Student: The target is a DUF2277 domain-containing protein: MCRNITVLRGLEPAASSEEIYAAALQYVRKVTGVGSLSATTREPIERAAAEVARITEALLEEMPARRVPPPTVPPLRRPEVRARLGLD

The starting binder is a nanobody: QVQLQESGGGLVQAGGSLRLSCAASGSTFGILRTGWYRQAPGKQRELLASISIGGKTNYADSVKDRFTISRDNAKNTVYLQINSLKPEDTAVYYCNSRYMDADGELYDYWGQGTQVTVSS

A model of the two together, with the target as the first chain:
């Protein structure tokens, strides 16, 4: 499994909405213990992830620039992940 | 599923203004960003402006002084204020939303478009 919760500040190019939401979604699913989505858990999970993503994007915009890029990249930038999702 | 509906187009004199609306319905929580595009006959569709889930905006250089994108979260509606209109702005205006579902799958949804016609 890819871990979407990773350092997003200082990436080049800057973290995308996709990367921020993916991290938020992983966080919300982790803390609620939802491994498989159901009809009753899907919407609350998506709603919560959206709120976390909004706050996170705003925070990243406020933070000072990093002098050194993070040592890792988000999974959505990896070629194998992008190919699986039909990106590129 | 996300459905997008544009409105607010019409015929306007050069120098005039319009406010376009893109109303979203369905499963809207996973909308990551919404963009306004336009396409004139025989031309490629071009991105004009976008607004992210966190409210970050971006504009094409060609319109940044005249167009403003905004969002009303309570109405699930994204607006494009288009000012100082020129005949060259005549086109069908489309909105697009990038969406990620709870399984992490990505989608693009398009509205059907609204016509803007600028007379001289």
């Amino acid at each position: 499994m890819c871990r979407n919760i990773t350092v997003l500040r200082g990436l080049e190019p800057a973290a995308s909405s996709e990367e921020i939401y993916a991290a938020a979604l992983q966080y919300v699913r982790k803390v609620t213990g939802v491994g498989s989505l159901s009809a009753t858990t899907r919407e609350p999970i998506e709603r919560a992830a959206a709120e976390v993503a909004r706050i996170t994007e705003a925070l990243l915009e406020e933070m000072p620039a990093r002098r050194v890029p993070p040592p890792t990249v988000p999974p959505l930038r990896r070629p194998e992940v992008r190919a699986r999702l039909g990106l590129d | 599923q996300v459905q997008l509906q544009e409105s607010g187009g019409g015929l306007v004199q050069a120098g005039g203004s319009l406010r376009l609306s893109c109303a979203a319905s369905g499963s809207t929580f996973g909308i990551l960003r919404t963009g306004w595009y336009r396409q004139a006959p025989g031309k490629q569709r071009e991105l004009l402006a976008s607004i992210s889930i966190g409210g970050k905006t971006n504009y094409a250089d060609s319109v940044k002084d005249r167009f403003t994108i905004s969002r009303d979260n309570a109405k699930n509606t994204v607006y494009l204020q288009i000012n100082s209109l020129k005949p060259e702005d005549t086109a069908v205006y489309y909105c697009n939303s990038r969406y990620m579902d709870a399984d992490g799958e990505l989608y693009d949804y398009w509205g059907q478009g609204t016509q803007v016609t600028v007379s001289s």

How does it sit?

Tutor: Across a mostly helical face. Numbering sequentially along each chain, the binder's CDR1 sets Phe29 against target Glu43, Glu46 and Arg47, while its CDR2 reaches target Ala50, Ala53, Glu57 and Glu61. In CDR3, binder Met100 rests on target Glu18, Tyr21 and Ala22. Binder Arg33 and Arg98 both form salt bridges with that Glu18. All structures and binding effects here, however plausible, are computed rather than measured.

Student: Is a mutant with asparagine in place of Phe29, serine in place of Gly54 and tyrosine in place of Ala102 predicted to bind better?

Tutor: No, far worse. It has no reliable placement, so the new contacts are unknown. Phe29's ring is gone, and Ala102's backbone bonds to target Arg29 and Glu46 may be disturbed, but no single mutation can be blamed.

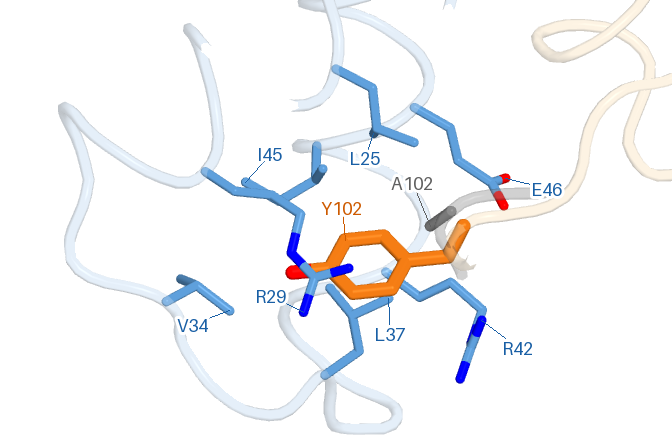
Tyrosine at binder 102, overlaid on the earlier pose near target Arg29, Leu37 and Glu46, with the old side chain gray, the new orange and target residues blue. These views use one predicted model apiece and draw its polar contacts as dashes; a bond that most other predictions lack is treated as absent in the text.

Student: Say whether aspartate in place of Tyr99, glutamine in place of Asp101 and serine in place of Gly104 raise binding.

Tutor: They don't; predicted binding drops sharply, and the pose is uncertain. Tyr99 hydrogen-bonds to target Glu46, which aspartate might repel. The other two original residues only graze the target.

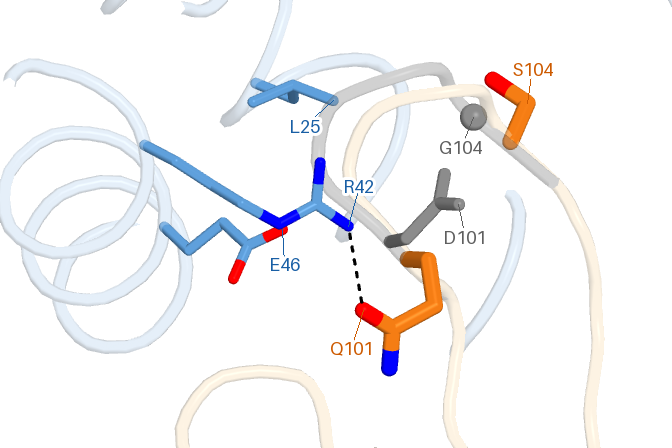
Glutamine at binder 101 and serine at 104, with target Leu25, Arg42 and Glu46.

Student: I'm thinking about isoleucine in place of Met100. Worth it?

Tutor: Probably not; binding is predicted to fall, with no dependable pose. Flexible methionine lies along target Glu18, Tyr21 and Ala22, where a branched side chain may fit less well.

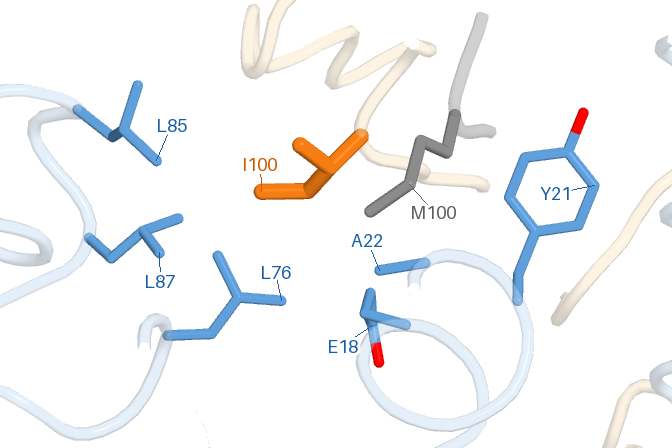
Isoleucine at binder 100, with target Glu18, Tyr21 and Ala22.

Student: Is tyrosine in place of Gly54 predicted to be better?

Tutor: No, much worse, and the binder finds no clear position. Gly54's backbone hydrogen-bonds to target Glu57, an approach that probably leaves too little room for a ring.

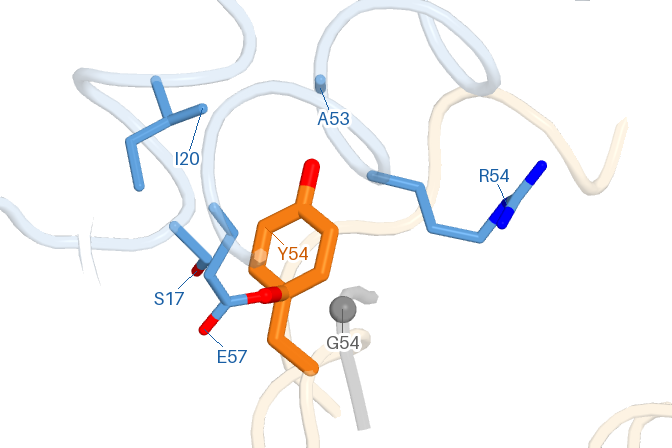
Tyrosine at binder 54, with target Ala53, Arg54 and Glu57.

Student: Tell me whether tyrosine in place of Asp103 raises binding.

Tutor: It doesn't; predicted binding is flat. A salt bridge with target Arg42 gives way to contact with target Leu37, apparently an even trade. The starting design remains the incumbent, our best so far.

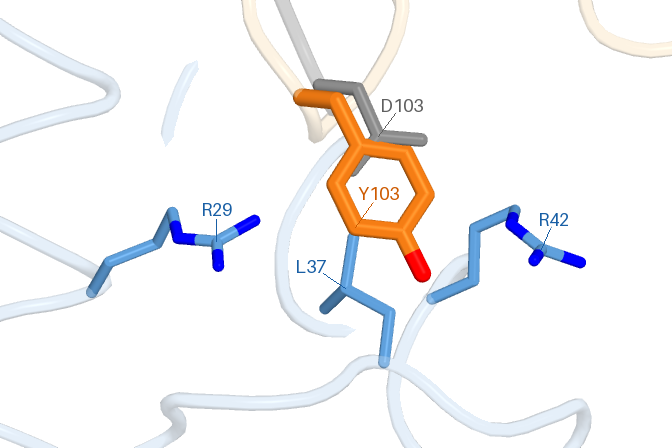
Tyrosine at binder 103, with target Arg29, Leu37 and Arg42.

Student: Are histidine in place of Phe29, isoleucine in place of Gly30 and asparagine in place of Arg33 worth having?

Tutor: Probably not; weaker binding is expected, and the placement is unreliable. Position 29 gets a smaller, more polar ring, position 30 gains bulk near target Tyr21, and Arg33's salt bridge to target Glu18 goes. Any could contribute.

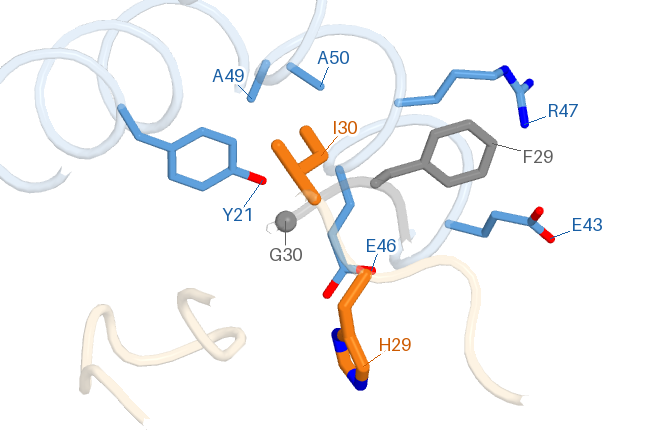
Histidine at binder 29 and isoleucine at 30, overlaid on the earlier pose near target Tyr21, Glu46 and Arg47.

Student: Is serine in place of Gly54, on its own, predicted to be better?

Tutor: No, comparable. Serine keeps the backbone bond to target Glu57, adds a side-chain bond to it and touches target Arg54. A small residue seems to fit, though these contacts bring no clear gain.

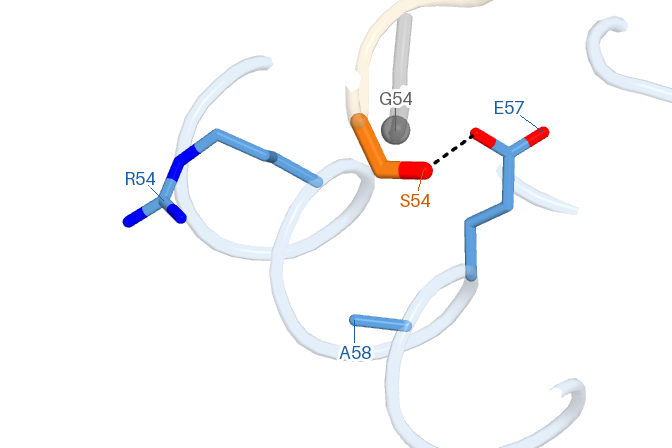
Serine at binder 54, with target Arg54, Glu57 and Ala58.

Student: Say whether proline in place of Phe29, leucine in place of Gly30 and serine in place of Asp101 raise binding.

Tutor: They don't; they lower it in the prediction. Proline loses Phe29's hold on the target helix, while Ser101 only brushes the surface. Leu30 reaches target Ala50, and binder Arg98, Tyr99 and Asp103 gain contacts, apparently without compensating.

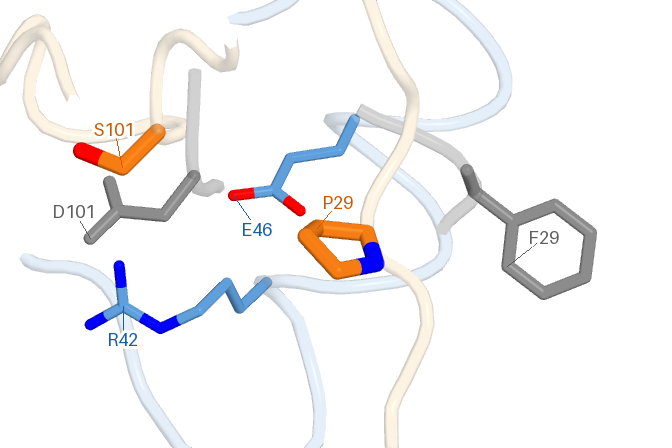
Proline at binder 29 and serine at 101, with target Arg42 and Glu46 and the old binder overlaid on the new pose.

Student: Would methionine in place of Phe29 pay off?

Tutor: Probably not; a drop in binding is predicted. Methionine still meets target Glu46 and Arg47 but loses Glu43. A flat ring may cover the carbon stems of these charged residues better than a slim chain does.

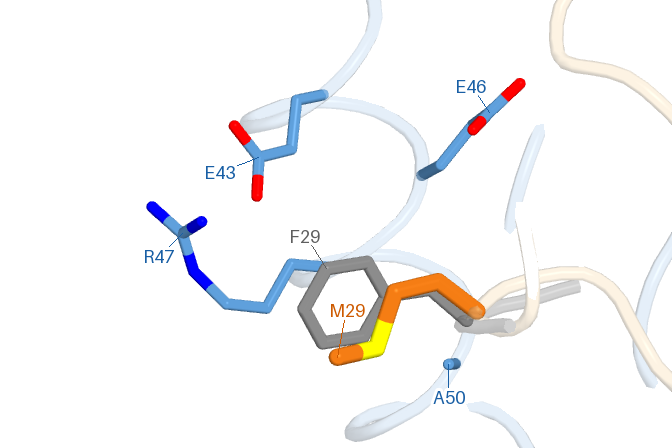
Methionine at binder 29, with target Glu43, Glu46 and Arg47.

Student: Is the mutant with asparagine in place of Ile53, tryptophan in place of Gly55 and glycine in place of Leu106 predicted to be better?

Tutor: No, about equal. Asn53 swaps nonpolar contact with target Ala50 and Ala53 for a bond to Ala50's backbone and contact with target Arg54. Neither Trp55 nor Gly106 engages steadily. Binder residues 100 and 101 gain backbone bonds to target Tyr21, while Leu32 and Met100 lose some packing, so the effects may cancel.

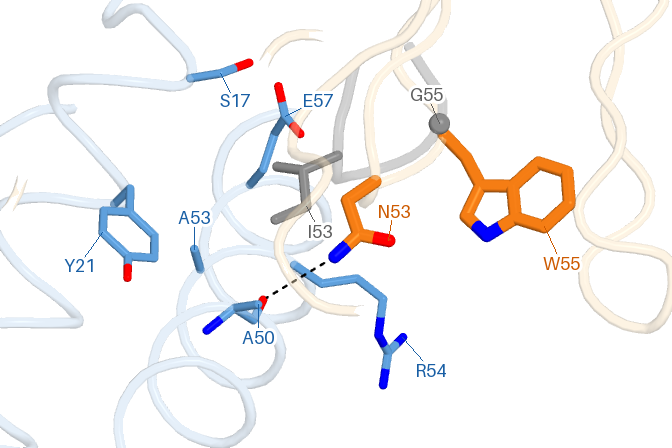
Asparagine at binder 53 and tryptophan at 55, with target Ala50, Arg54 and Glu57.

Student: Tell me whether serine in place of Gly54, with tyrosine in place of both Ala102 and Gly104, raises binding.

Tutor: It does, as predicted, and this becomes the incumbent. Tyr102 lies against target Arg29, Leu37 and Ile45, hydrogen-bonding to Arg29 and the backbone of Val34. Tyr104 covers target Ala22, Leu25 and Gln26, which glycine left largely bare, and bonds to Gln26's backbone. Ser54 again bonds to target Glu57, while binder Asp103 loses its salt bridge.

Serine alone was neutral, so the tyrosines probably supply the gain, though neither is isolated. The first mutant also had Ser54 and Tyr102, suggesting that it suffered from Asn29, the absence of Tyr104, or both.

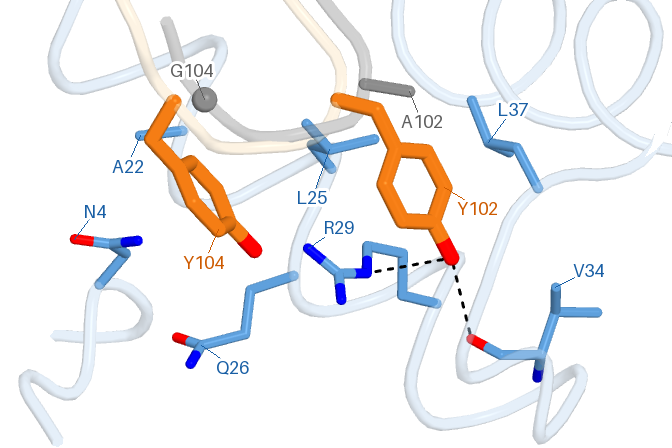
Tyrosines at binder 102 and 104, with target Ala22, Leu25, Gln26, Arg29, Val34 and Leu37.

Student: On that incumbent, are lysine in place of Phe29, threonine in place of Arg33 and serine in place of Tyr104 worth it?

Tutor: Probably not; a steep fall is predicted, with no trustworthy pose. Both rings and the Arg33 salt bridge to target Glu18 vanish together, so their costs can't be separated.

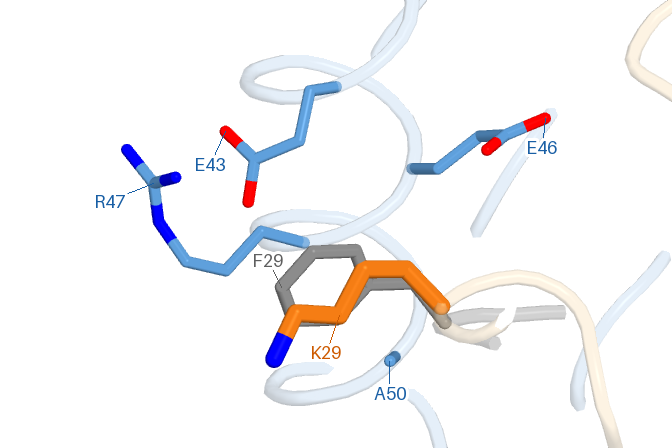
Lysine at binder 29, with target Glu43, Glu46 and Arg47.

Student: Is phenylalanine in place of Leu106 predicted to bind better?

Tutor: No, worse. It keeps leucine's contacts with target Glu18 and Leu87 and adds Leu76, so the contacts don't explain the loss.

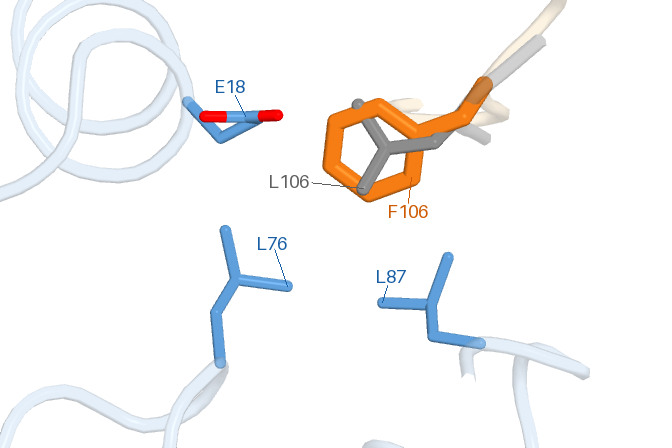
Phenylalanine at binder 106, with target Glu18, Leu76 and Leu87.

Student: Say whether asparagine in place of Arg98, histidine in place of Tyr99 and leucine in place of Tyr104 raise binding.

Tutor: They don't; predicted binding is far lower. Asn98 loses the salt bridge to target Glu18, and His99 makes no lasting contact. Leu104 keeps only target Ala22, giving up Leu25 and Gln26. Lost charge pairing and lost coverage may both matter.

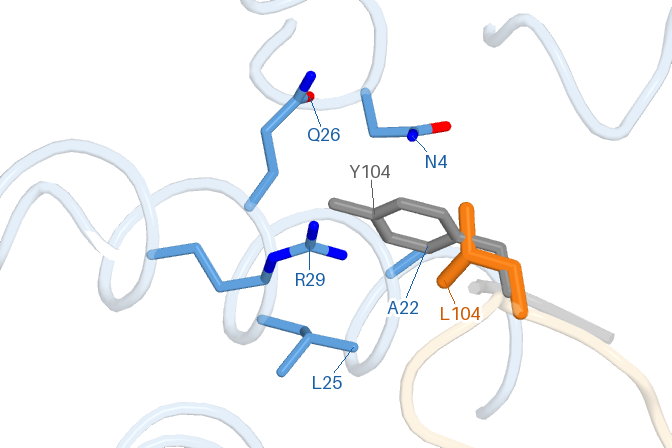
Leucine at binder 104, with target Ala22, Leu25 and Gln26.

Student: I'm considering glycine in place of Ser54, asparagine in place of Tyr99 and aspartate in place of Tyr104. Worthwhile?

Tutor: Probably not; much weaker binding is expected, and the pose is unresolved. Glycine matched serine earlier, which points toward the other mutations. Tyr99 now only skims target Glu46, whereas aspartate at 104 would put a charge by nonpolar target Ala22 and Leu25.

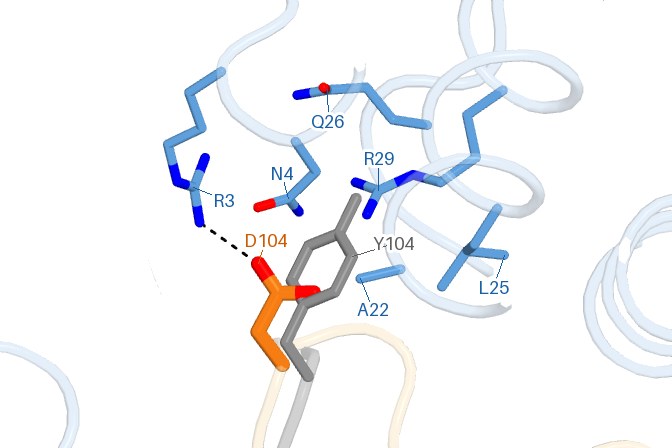
Aspartate at binder 104, with target Ala22, Leu25 and Gln26.

Student: Is glutamate in place of Phe29 predicted to be better?

Tutor: No, worse. It still touches target Glu46 and Arg47 but brings a negative charge close to Glu43. Repulsion and the missing ring probably outweigh binder Tyr99's closer contact with Glu46.

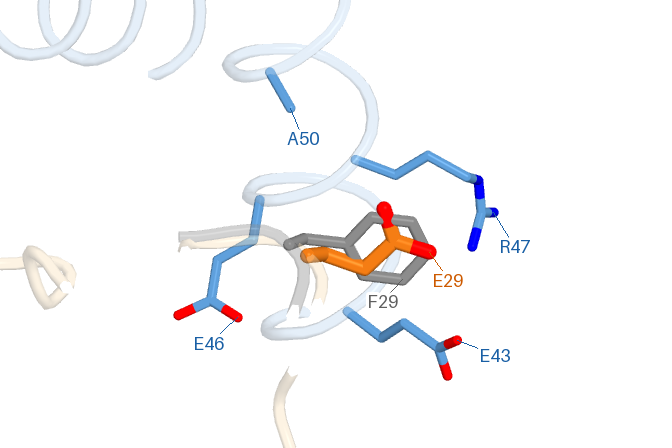
Glutamate at binder 29, with target Glu43, Glu46 and Arg47.

Student: Tell me whether phenylalanine in place of Leu32, asparagine in place of Ser54 and glutamate in place of Asp101 raise binding.

Tutor: They don't; the prediction is much poorer, without a settled pose. Leu32 nestles against target Ser17, Glu18 and Tyr21, and Ser54 against Glu57, so larger residues may crowd either spot. Asp101 hardly meets the target.

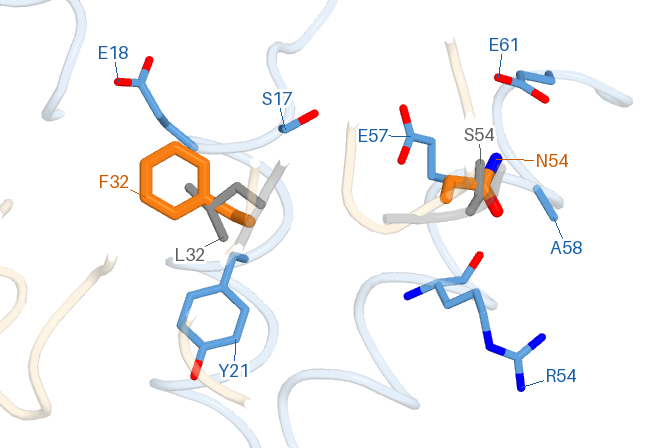
Phenylalanine at binder 32 and asparagine at 54, with target Ser17, Glu18, Tyr21 and Glu57.

Student: Are threonine in place of Ile53, glutamate in place of Tyr99 and aspartate in place of Glu105 worth trying?

Tutor: Probably not; a large loss is predicted, and the placement is doubtful. Threonine offers less nonpolar surface to target Ala50 and Ala53, although an earlier mutant tolerated asparagine there. Glu99 might repel target Glu46, while Glu105 is peripheral. The cause stays open.

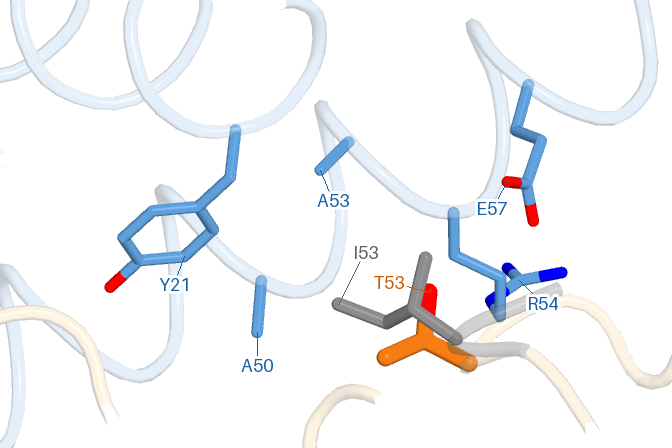
Threonine at binder 53, overlaid on the earlier pose near target Ala50, Ala53 and Arg54.

Student: Is tryptophan in place of Phe29 predicted to be the better binder?

Tutor: Yes, and it becomes the incumbent. The broader ring keeps target Glu46 and Arg47 and trades Glu43 for Ala50. Methionine also lost Glu43 but didn't gain Ala50, so broad coverage of this helix seems to count. Binder Tyr102 also gains contact with target Leu25, and Tyr104 with Arg29.

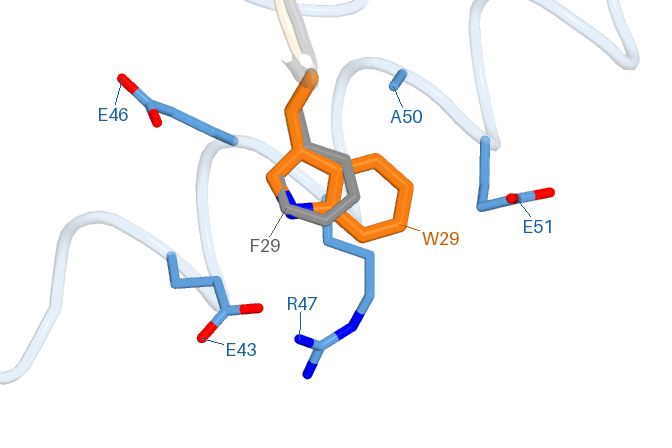
Tryptophan at binder 29, with target Glu46, Arg47 and Ala50.

Student: Which design is best overall?

Tutor: That one, carrying Trp29, Ser54, Tyr102 and Tyr104. It is predicted to bind far better than the start, with a confidently modelled interface.

Its sequence is: QVQLQESGGGLVQAGGSLRLSCAASGSTWGILRTGWYRQAPGKQRELLASISISGKTNYADSVKDRFTISRDNAKNTVYLQINSLKPEDTAVYYCNSRYMDYDYELYDYWGQGTQVTVSS

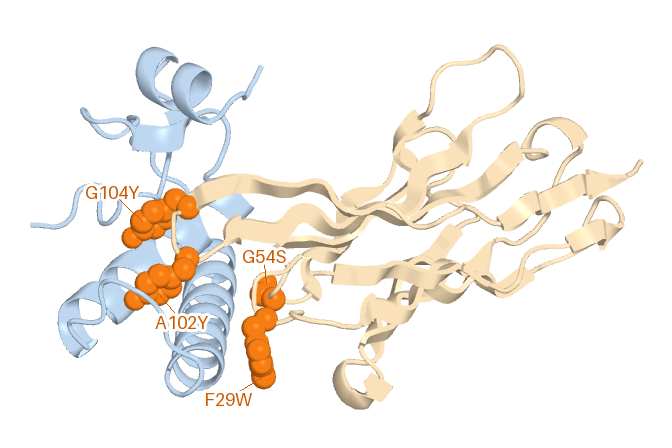
The whole final complex, with the target pale blue, the binder pale orange and side chains that differ from the start as orange spheres.

Student: So what does this target want?

Tutor: The predictions favor a large aromatic at binder 29, over target Glu46, Arg47 and Ala50, and tyrosines at 102 and 104, covering the surface around target Leu25 and Arg29 while hydrogen-bonding to the backbone. They favor methionine at 100 and glycine or serine at 54, beside target Glu57.

The best design also keeps binder Leu32 against target Tyr21, Arg33 and Arg98 paired with target Glu18, and Lys56 paired with target Glu61, though none is varied alone. Binder Asp103's salt bridge looks dispensable.

The predictions argue against a slim or acidic residue at 29, a bulky ring at 54, isoleucine at 100 and phenylalanine at 106. Replacing Tyr99 or Tyr104 also looks risky, though that evidence comes only from combined mutations.